# Editing a nanobody against a bacterial DUF4177 protein

A phenylalanine stood out on a strand of our target, a bacterial DUF4177 domain-containing protein, its ring surrounded by side chains from a nanobody. Structures and binding changes alike came from computer prediction, not from laboratory measurement.

The target sequence: MRYKVVELSIVTDDNIEEVLNTWTPRGWTFESLHFAMGTGSKRPSMAFLFFVRSRDDTSEAGELLGEEGEL

The starting nanobody: QVQLQESGGGLVQAGGSLRLSCAASGRSVSNLIMGWFRQAPGKEREFVAAVRMSSGRTYNADSVKGRFTISRDNAKNTVSLQMNSLKPEDTAVYYCAAFDTDDEEDDNDVYWGQGTQVTVSS

Structure prediction before any mutation:
């Protein structure tokens, strides 16, 4: 299982949607969203978006070189 | 490849304090974010706190702001989580994590520790 973590510095519905639309077509599955407060802030100032990809999906980026899957 | 070694979990009474530590080895973590997630039985893993190792910028979940303080020691590749004013709802397995958010590389992954149990009794 592989992860990709995206840091979102301005948390809006549109920005979250943009990140989801960037990575899901590339074979990444959204796992979780975590809101965070920066030091000294009273409001959420950022978020971490976690995406996962199986080992089979990992080889998608290497499809030009052949898929040597270990299913 | 990053190996994470956690310490400091245990049983504590509500209102008490604990300090968790996590040491990284294997490769430099100076460009990574290191921090803590927690998972209680039957719940999803939730973010607790993190620090960007290069700058010292810290991040906290709203639920722990003002009670938990994360700190780093770059010379030892270590992060620590000081947990004060503990509540029964803080009971969980706490996982150290190290990750990068610069997403141009295939090796942007999350490294997880084994987890350490924190139990807060009322």
């Amino acid at each position: 299982m592989r992860y990709k973590v995206v840091e979102l510095s301005i948390v809006t519905d549109d920005n979250i949607e943009e990140v989801l639309n960037t990575w899901t077509p590339r074979g990444w599955t959204f796992e979780s969203l975590h809101f965070a407060m920066g030091t000294g802030s009273k409001r959420p100032s950022m978020a971490f978006l976690f995406f996962v990809r199986s080992r089979d999906d990992t080889s998608e980026a290497g499809e030009l070189l052949g898929e040597e899957g270990e299913l | 490849q990053v190996q994470l070694q956690e310490s400091g979990g245990g049983l504590v009474q509500a209102g008490g304090s604990l300090r968790l530590s996590c040491a990284a080895s294997g490769r430099s973590v100076s460009n990574l974010i290191m921090g803590w997630f927690r998972q209680a039985p039957g719940k999803e893993r939730e973010f607790v706190a993190a620090v960007r190792m290069s700058s010292g910028r810290t991040y906290n979940a709203d639920s722990v702001k003002g009670r938990f303080t994360i700190s780093r020691d770059n010379a030892k590749n270590t992060v620590s989580l000081q947990m004060n004013s503990l509540k029964p709802e803080d009971t969980a397995v706490y996982y150290c994590a190290a990750f990068d958010t610069d997403d141009e590389e295939d090796d942007n992954d999350v490294y997880w520790g084994q987890g350490t149990q924190v139990t807060v009794s009322s």

Numbering ran sequentially along each chain. That ring was target Phe48, covered by the binder's Ile33, Phe47, Tyr59, Phe99 and Thr101. Nearby, target Glu7 offered a negative charge, while CDR3 ran along the target's first strand. A script chose the edits, and each variant was compared with the best design so far, the template.

## 1. Tyr59Asp and Val110Asn

Looking at Tyr59Asp and Val110Asn, the predicted binding verdict was unfavorable. In CDR2, Tyr59 had hydrogen-bonded to target Glu7 and covered Ala36, Met46 and Phe48. In CDR3, Val110 had rested on target Tyr3 and Phe50. No reliable pose emerged, plausibly because small polar groups suited these greasy surfaces poorly.

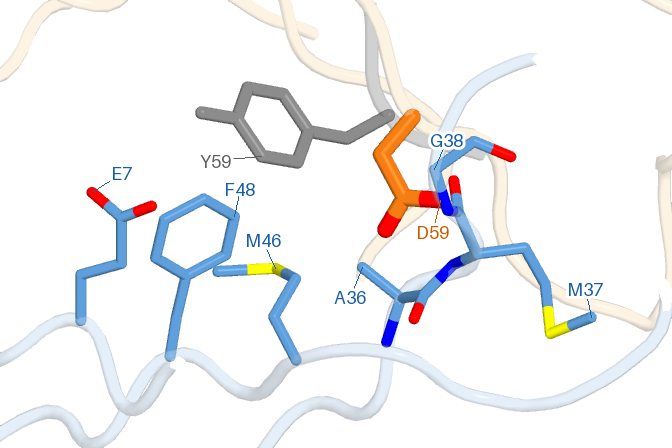
Tyr59Asp overlaid on the earlier pose near target Glu7, Met46 and Phe48, with the old side chain gray, the new orange and target residues blue. Here and below, any dashes link polar atoms that lie close in one sampled model; the text counts only contacts that most of the models share.

## 2. Thr101Glu, Asp103Asn and Asp109Ser

When Thr101Glu, Asp103Asn and Asp109Ser were introduced into CDR3, the forecast for binding was impairment. Thr101 had hydrogen-bonded to target Glu7 and touched Val5 and Phe48, while the aspartates had made backbone-mediated bonds with target Lys4 and Tyr3. The new placement was uncertain, but a glutamate beside Glu7 could have brought repulsion.

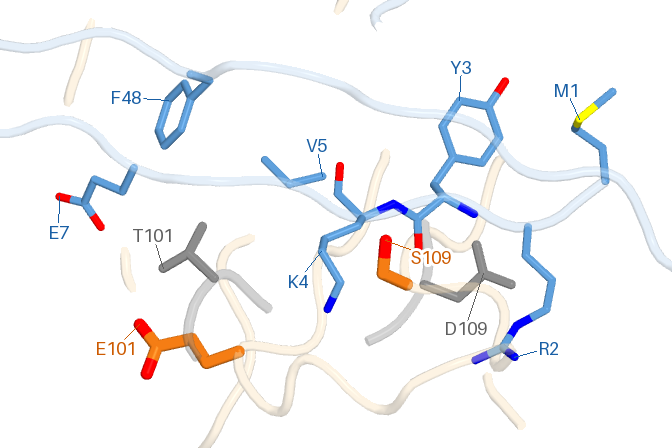
Thr101Glu and Asp109Ser overlaid on the earlier pose, with target Tyr3, Val5 and Glu7.

## 3. Arg52Pro and Thr58Pro

Bearing Arg52Pro and Thr58Pro in CDR2, the binder was predicted to bind less strongly. Arg52 had formed a salt bridge with target Glu7, and Thr58 had hydrogen-bonded to target Thr39. Proline offers neither charge nor a backbone NH, though without a dependable pose neither edit could be singled out.

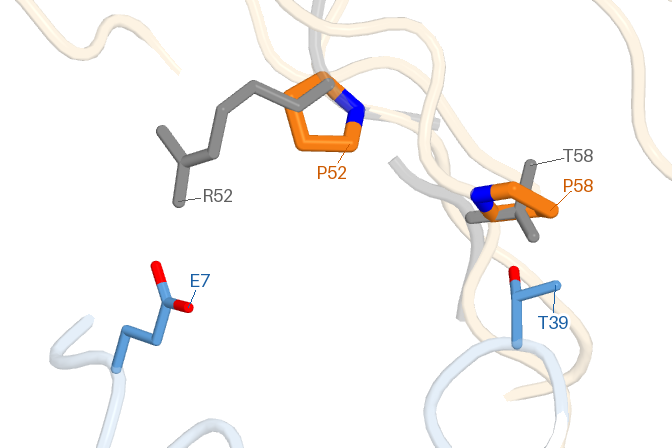
Arg52Pro and Thr58Pro overlaid on the earlier pose, with target Glu7 and Thr39.

## 4. Ile33Ala, Thr58Val and Asp100Ala

For Ile33Ala, Thr58Val and Asp100Ala, the computed verdict was unfavorable. Alanine shortened the CDR1 side chain resting on target Phe48, and valine removed a hydroxyl beside target Thr39. Asp100 had only grazed target Val5. The model could not place this variant confidently.

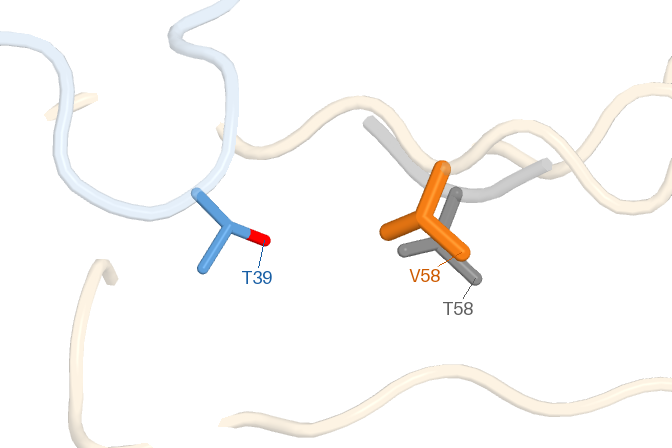
Thr58Val beside target Thr39.

## 5. Asp106Glu

With Asp106Glu introduced, the prediction for binding was a large improvement. Asp106 had made a backbone hydrogen bond with target Arg2, whereas the longer glutamate reached a salt bridge with target Arg53. Its CDR3 neighbors gained too: Asp107 paired with target Arg2 and lay against Trp28, and Asn108 bonded backbone to backbone with target Tyr3. The benefit therefore seemed spread along the loop. This became the template.

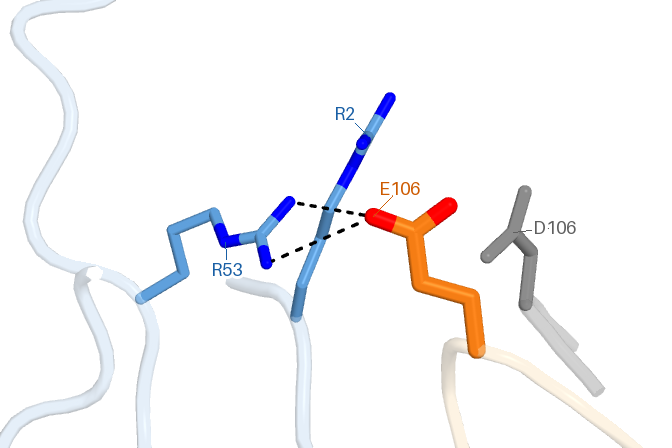
Asp106Glu with target Arg2 and Arg53.

## 6. Ile33Ser, Asp102Lys and Asp107Gly

Carrying Ile33Ser, Asp102Lys and Asp107Gly, the binder was expected to bind far less strongly. Glycine removed the side chain engaging target Arg2 and Trp28, serine offered little to target Phe48, and lysine put positive charge where Asp102 had brushed target Lys4. Any could have contributed, and no trustworthy pose remained.

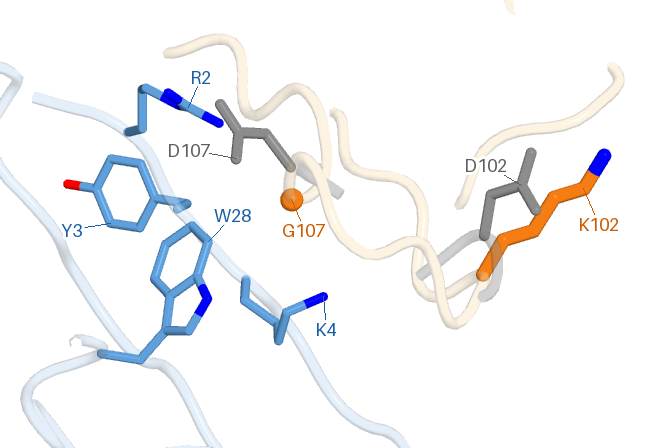
Asp102Lys and Asp107Gly with target Arg2, Lys4 and Trp28.

## 7. Arg52Lys

Looking at Arg52Lys alone, the modelled binding verdict was unfavorable. Lysine kept the salt bridge to target Glu7, while the binder's Asn108 lost its packing against target Val5. These contacts did not clearly explain the decline.

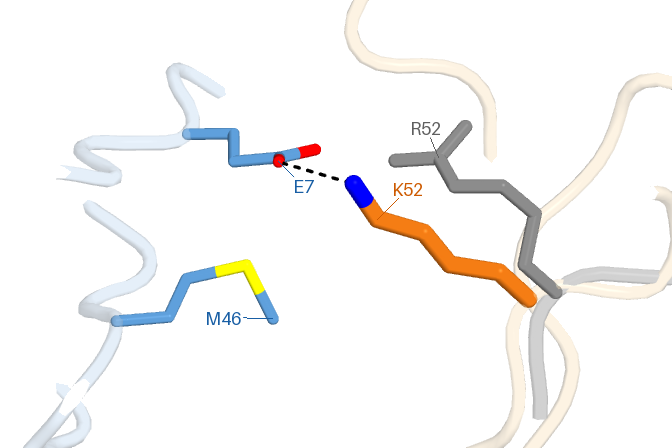
Arg52Lys with target Glu7 and Met46.

## 8. Tyr59Pro and Asp107His

Once Tyr59Pro and Asp107His were introduced, the forecast for binding was severe impairment. Proline removed the aromatic ring lying over target Ala36, Met46 and Phe48, and histidine removed the negative charge facing target Arg2. The pose became unreliable, perhaps because separate anchors were disturbed together.

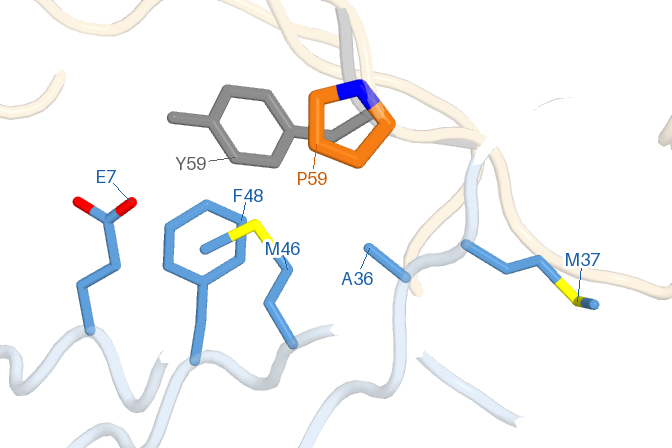
Tyr59Pro overlaid on the earlier pose, with target Ala36, Met46 and Phe48.

## 9. Phe99Ile, Asp102Ile and Val110Ile

Bearing Phe99Ile, Asp102Ile and Val110Ile, the binder was predicted to bind much less strongly. Phe99 had spanned target Val5, Phe48 and Phe50, with Val110 against target Tyr3 and Phe50. Asp102 had been peripheral. No convincing pose survived, suggesting that this patch might need a particular shape as well as hydrophobicity.

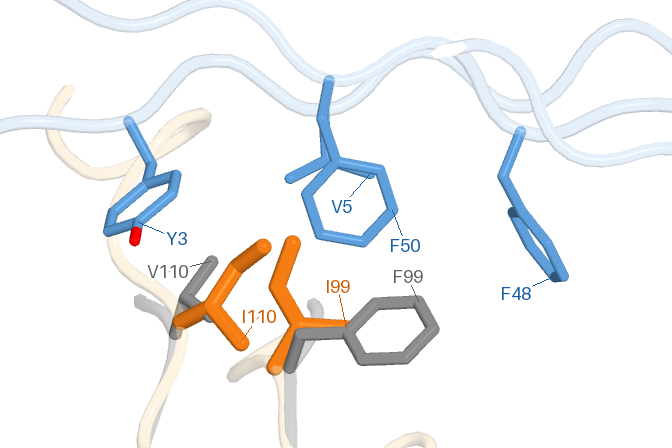
Phe99Ile and Val110Ile overlaid on the earlier pose, with target Tyr3, Val5, Phe48 and Phe50.

## 10. Asp103Pro and Asp107Glu

For Asp103Pro and Asp107Glu, the predicted binding verdict was favorable. Glu107 preserved the contacts with target Arg2 and Trp28, and Pro103, like its predecessor, only skimmed target Lys4. The binder's Asp102 and Asn108 gained hydrogen bonds with Lys4, although Tyr59 left target Phe48 and Asn108 stopped packing on target Val5. A better-seated loop was one possible explanation. Both edits entered the template.

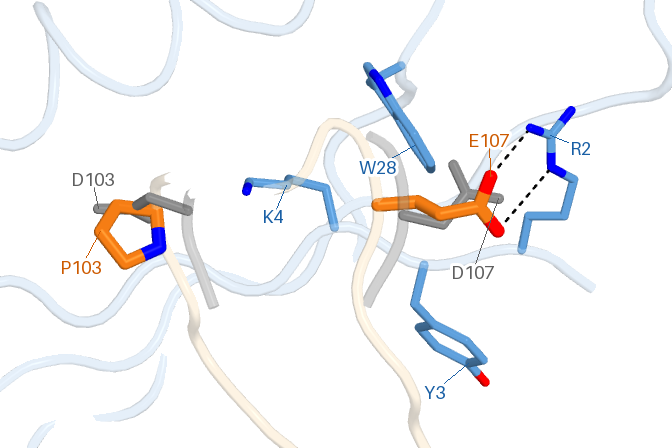
Asp103Pro and Asp107Glu with target Arg2, Lys4 and Trp28.

## 11. Arg52Lys

When Arg52Lys was introduced into this template, the forecast for binding was essentially no change. The salt bridge to target Glu7 persisted, while framework Lys65 lost its hydrogen bond to the backbone of target Ser41. The edit's effect apparently depended on its background, and the template stayed.

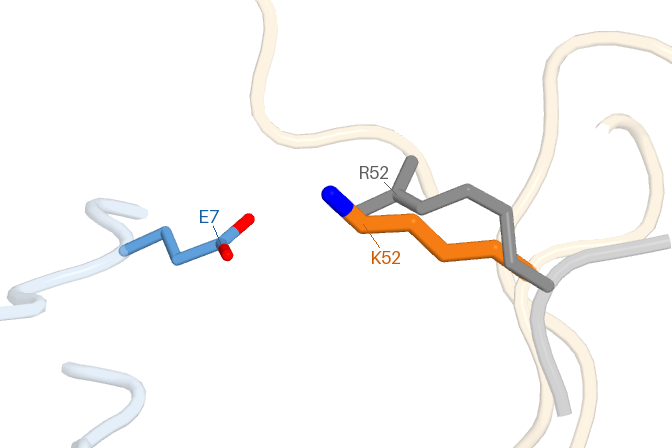
Arg52Lys beside target Glu7.

## 12. Tyr59Trp, Thr101Asn and Glu106Gly

With Tyr59Trp, Thr101Asn and Glu106Gly, the binder was expected to bind far less strongly. Tryptophan added bulk over target Ala36 and Met46, and asparagine replaced the threonine fitted against target Val5, Glu7 and Phe48. Glu106 had by then touched the target only lightly, but glycine could have loosened CDR3. An uncertain pose left the cause open.

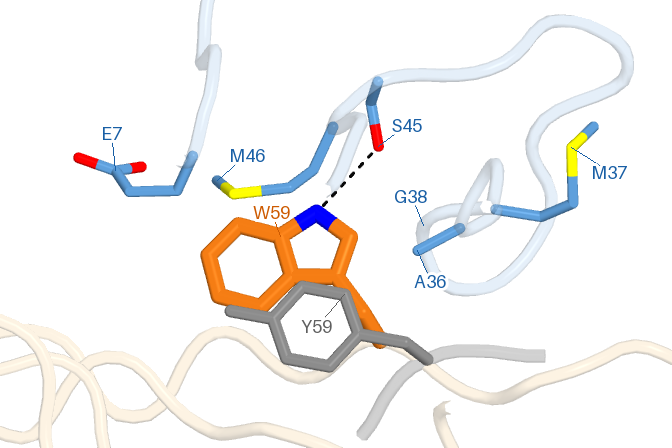
Tyr59Trp with target Ala36, Met37 and Met46.

## 13. Val110Gly

Looking at Val110Gly, the computed binding verdict was strongly unfavorable. Here a single edit removed the side chain resting on target Tyr3 and Phe50, and confidence in the pose went with it. Valine probably filled space between those rings, and may also have steadied the backbone.

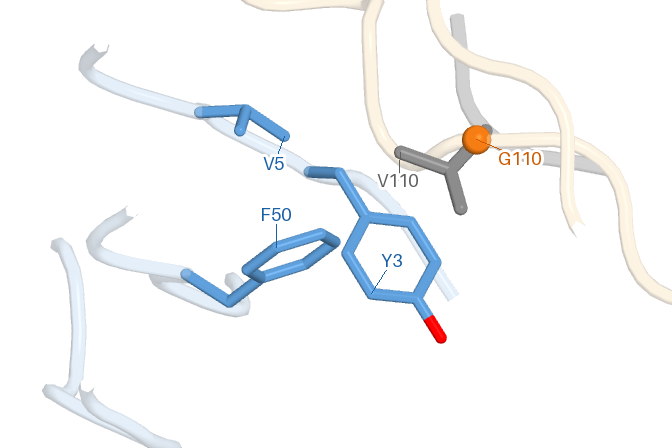
Val110Gly overlaid on the earlier pose, with target Tyr3, Val5 and Phe50.

## 14. Arg52Glu and Pro103Ser

After Arg52Glu and Pro103Ser were introduced, the prediction for binding was impairment. The salt bridge with target Glu7 gave way to neighboring negative charges, a likely penalty. Ser103 remained at the fringe of target Lys4, while the binder's Asn108 traded its Lys4 hydrogen bond for packing on target Val5.

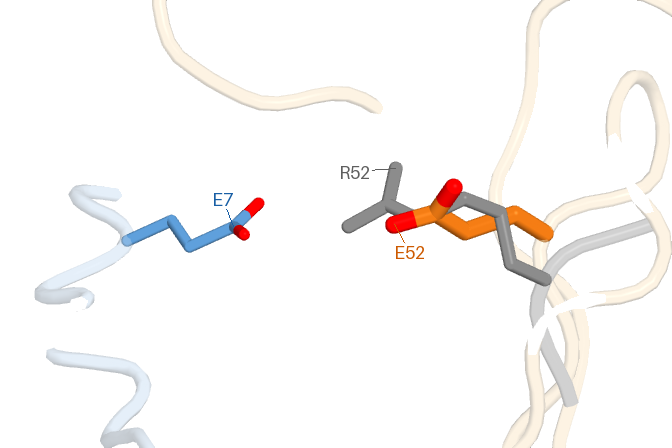
Arg52Glu beside target Glu7.

## 15. Thr58Phe, Asn108Phe and Val110Leu

Bearing Thr58Phe, Asn108Phe and Val110Leu, the binder was predicted to bind much less strongly. Thr58 had hydrogen-bonded to target Thr39, Asn108 to target Tyr3, Lys4 and Val5, and Val110 had sat against target Tyr3 and Phe50. Crowding or lost polar groups might explain why no credible pose emerged.

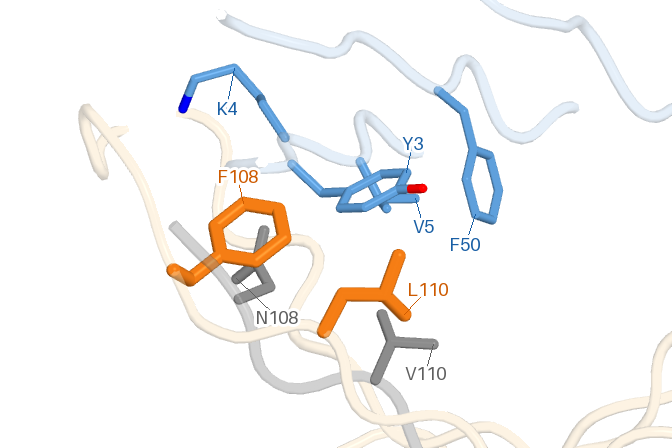
Asn108Phe and Val110Leu with target Tyr3, Lys4, Val5 and Phe50.

## 16. Ile33Tyr and Tyr59His

For Ile33Tyr and Tyr59His, the modelled binding verdict was neutral. Tyr33 still covered target Phe48 and added a hydrogen bond to target Glu7, while the binder's Arg52 lost its salt bridge there. His59 kept target Met46 but let go of Ala36. Gains and losses seemed to cancel, and the template stayed.

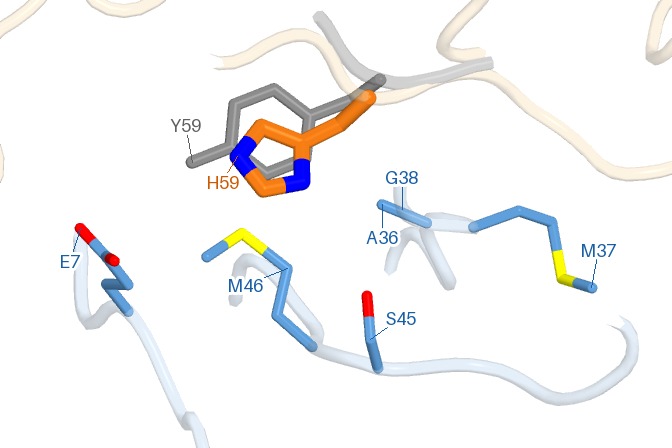
Tyr59His with target Glu7, Ala36 and Met46.

## 17. Arg52Lys, Thr58Pro and Glu105Lys

When Arg52Lys, Thr58Pro and Glu105Lys were introduced, the forecast for binding was improvement. Lys52 retained the bridge to target Glu7 and also leaned on Met46. Pro58 gave up the hydrogen bond to target Thr39, and Lys105 kept a backbone bond with target Lys4. The binder's Asp62 and Asn108 gained packing on target Met37 and Val5, respectively. Added packing may have helped, though no edit could claim the credit alone. All three entered the template.

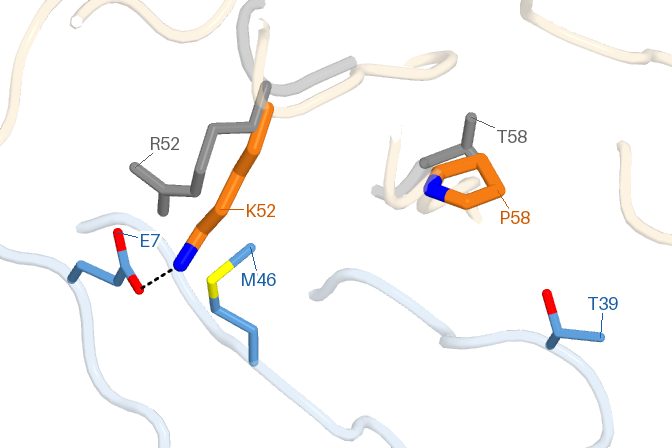
Arg52Lys and Thr58Pro with target Glu7, Thr39 and Met46.

## 18. Pro58Asp and Asp102His

Carrying Pro58Asp and Asp102His, the binder was expected to bind less strongly. Asp58 restored hydrogen bonding to target Thr39, and His102 made a backbone bond with target Lys4, but the binder's Lys52 lost its packing on target Met46. Extra hydrogen bonds evidently did not guarantee a better prediction.

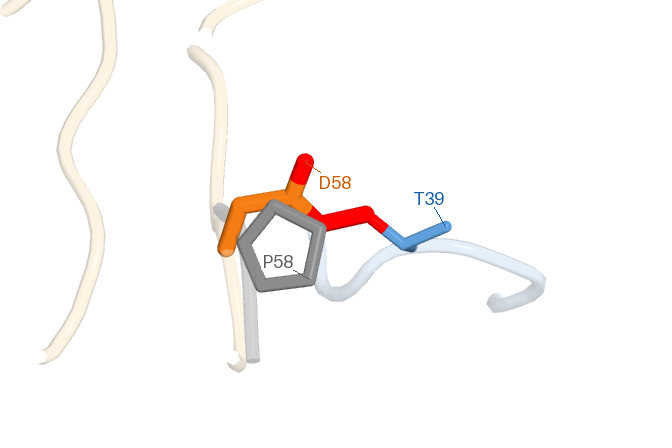
Pro58Asp beside target Thr39.

## What the target asked of a binder

Variant 17 was the best overall, with a confidently modelled interface and predicted binding far better than at the start. It carried Arg52Lys, Thr58Pro, Asp103Pro, Glu105Lys, Asp106Glu and Asp107Glu.

Its sequence: QVQLQESGGGLVQAGGSLRLSCAASGRSVSNLIMGWFRQAPGKEREFVAAVKMSSGRPYNADSVKGRFTISRDNAKNTVSLQMNSLKPEDTAVYYCAAFDTDPEKEENDVYWGQGTQVTVSS

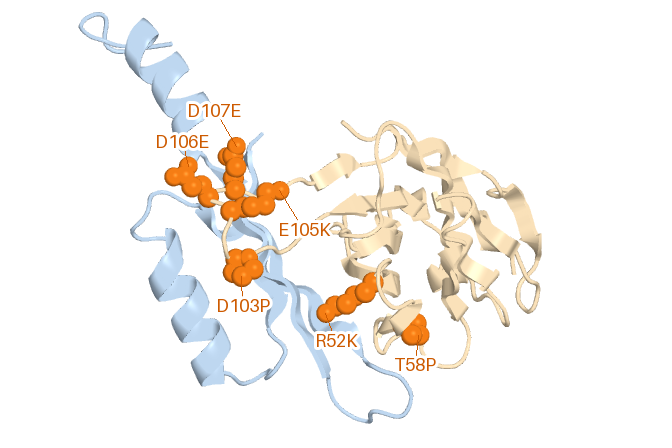
The final complex, with the target pale blue, the binder pale orange and side chains differing from the start as orange spheres.

The predictions favored a well-fitted hydrophobic center. The binder's Ile33, Phe47 and Phe99 covered target Phe48, framework Phe37 met target His34 and Phe50, and Tyr59 lay over target Ala36 and Met46. Val110, against target Tyr3 and Phe50, had the clearest individual support.

Around that center, they favored a positive residue at binder position 52 and a compact threonine at 101 for target Glu7, glutamate at 106, and an acid at 107 for target Arg2. The binder's Asn108 and Asn60 paired with the target backbone at Tyr3 and Met37, while positions 58 and 103 accepted proline.

They disfavored stripping the side chain from binder position 110 and, on the less certain evidence of combined edits, placing acids near target Glu7, removing the acid facing target Arg2, or giving up the binder's aromatic rings at 59 and 99.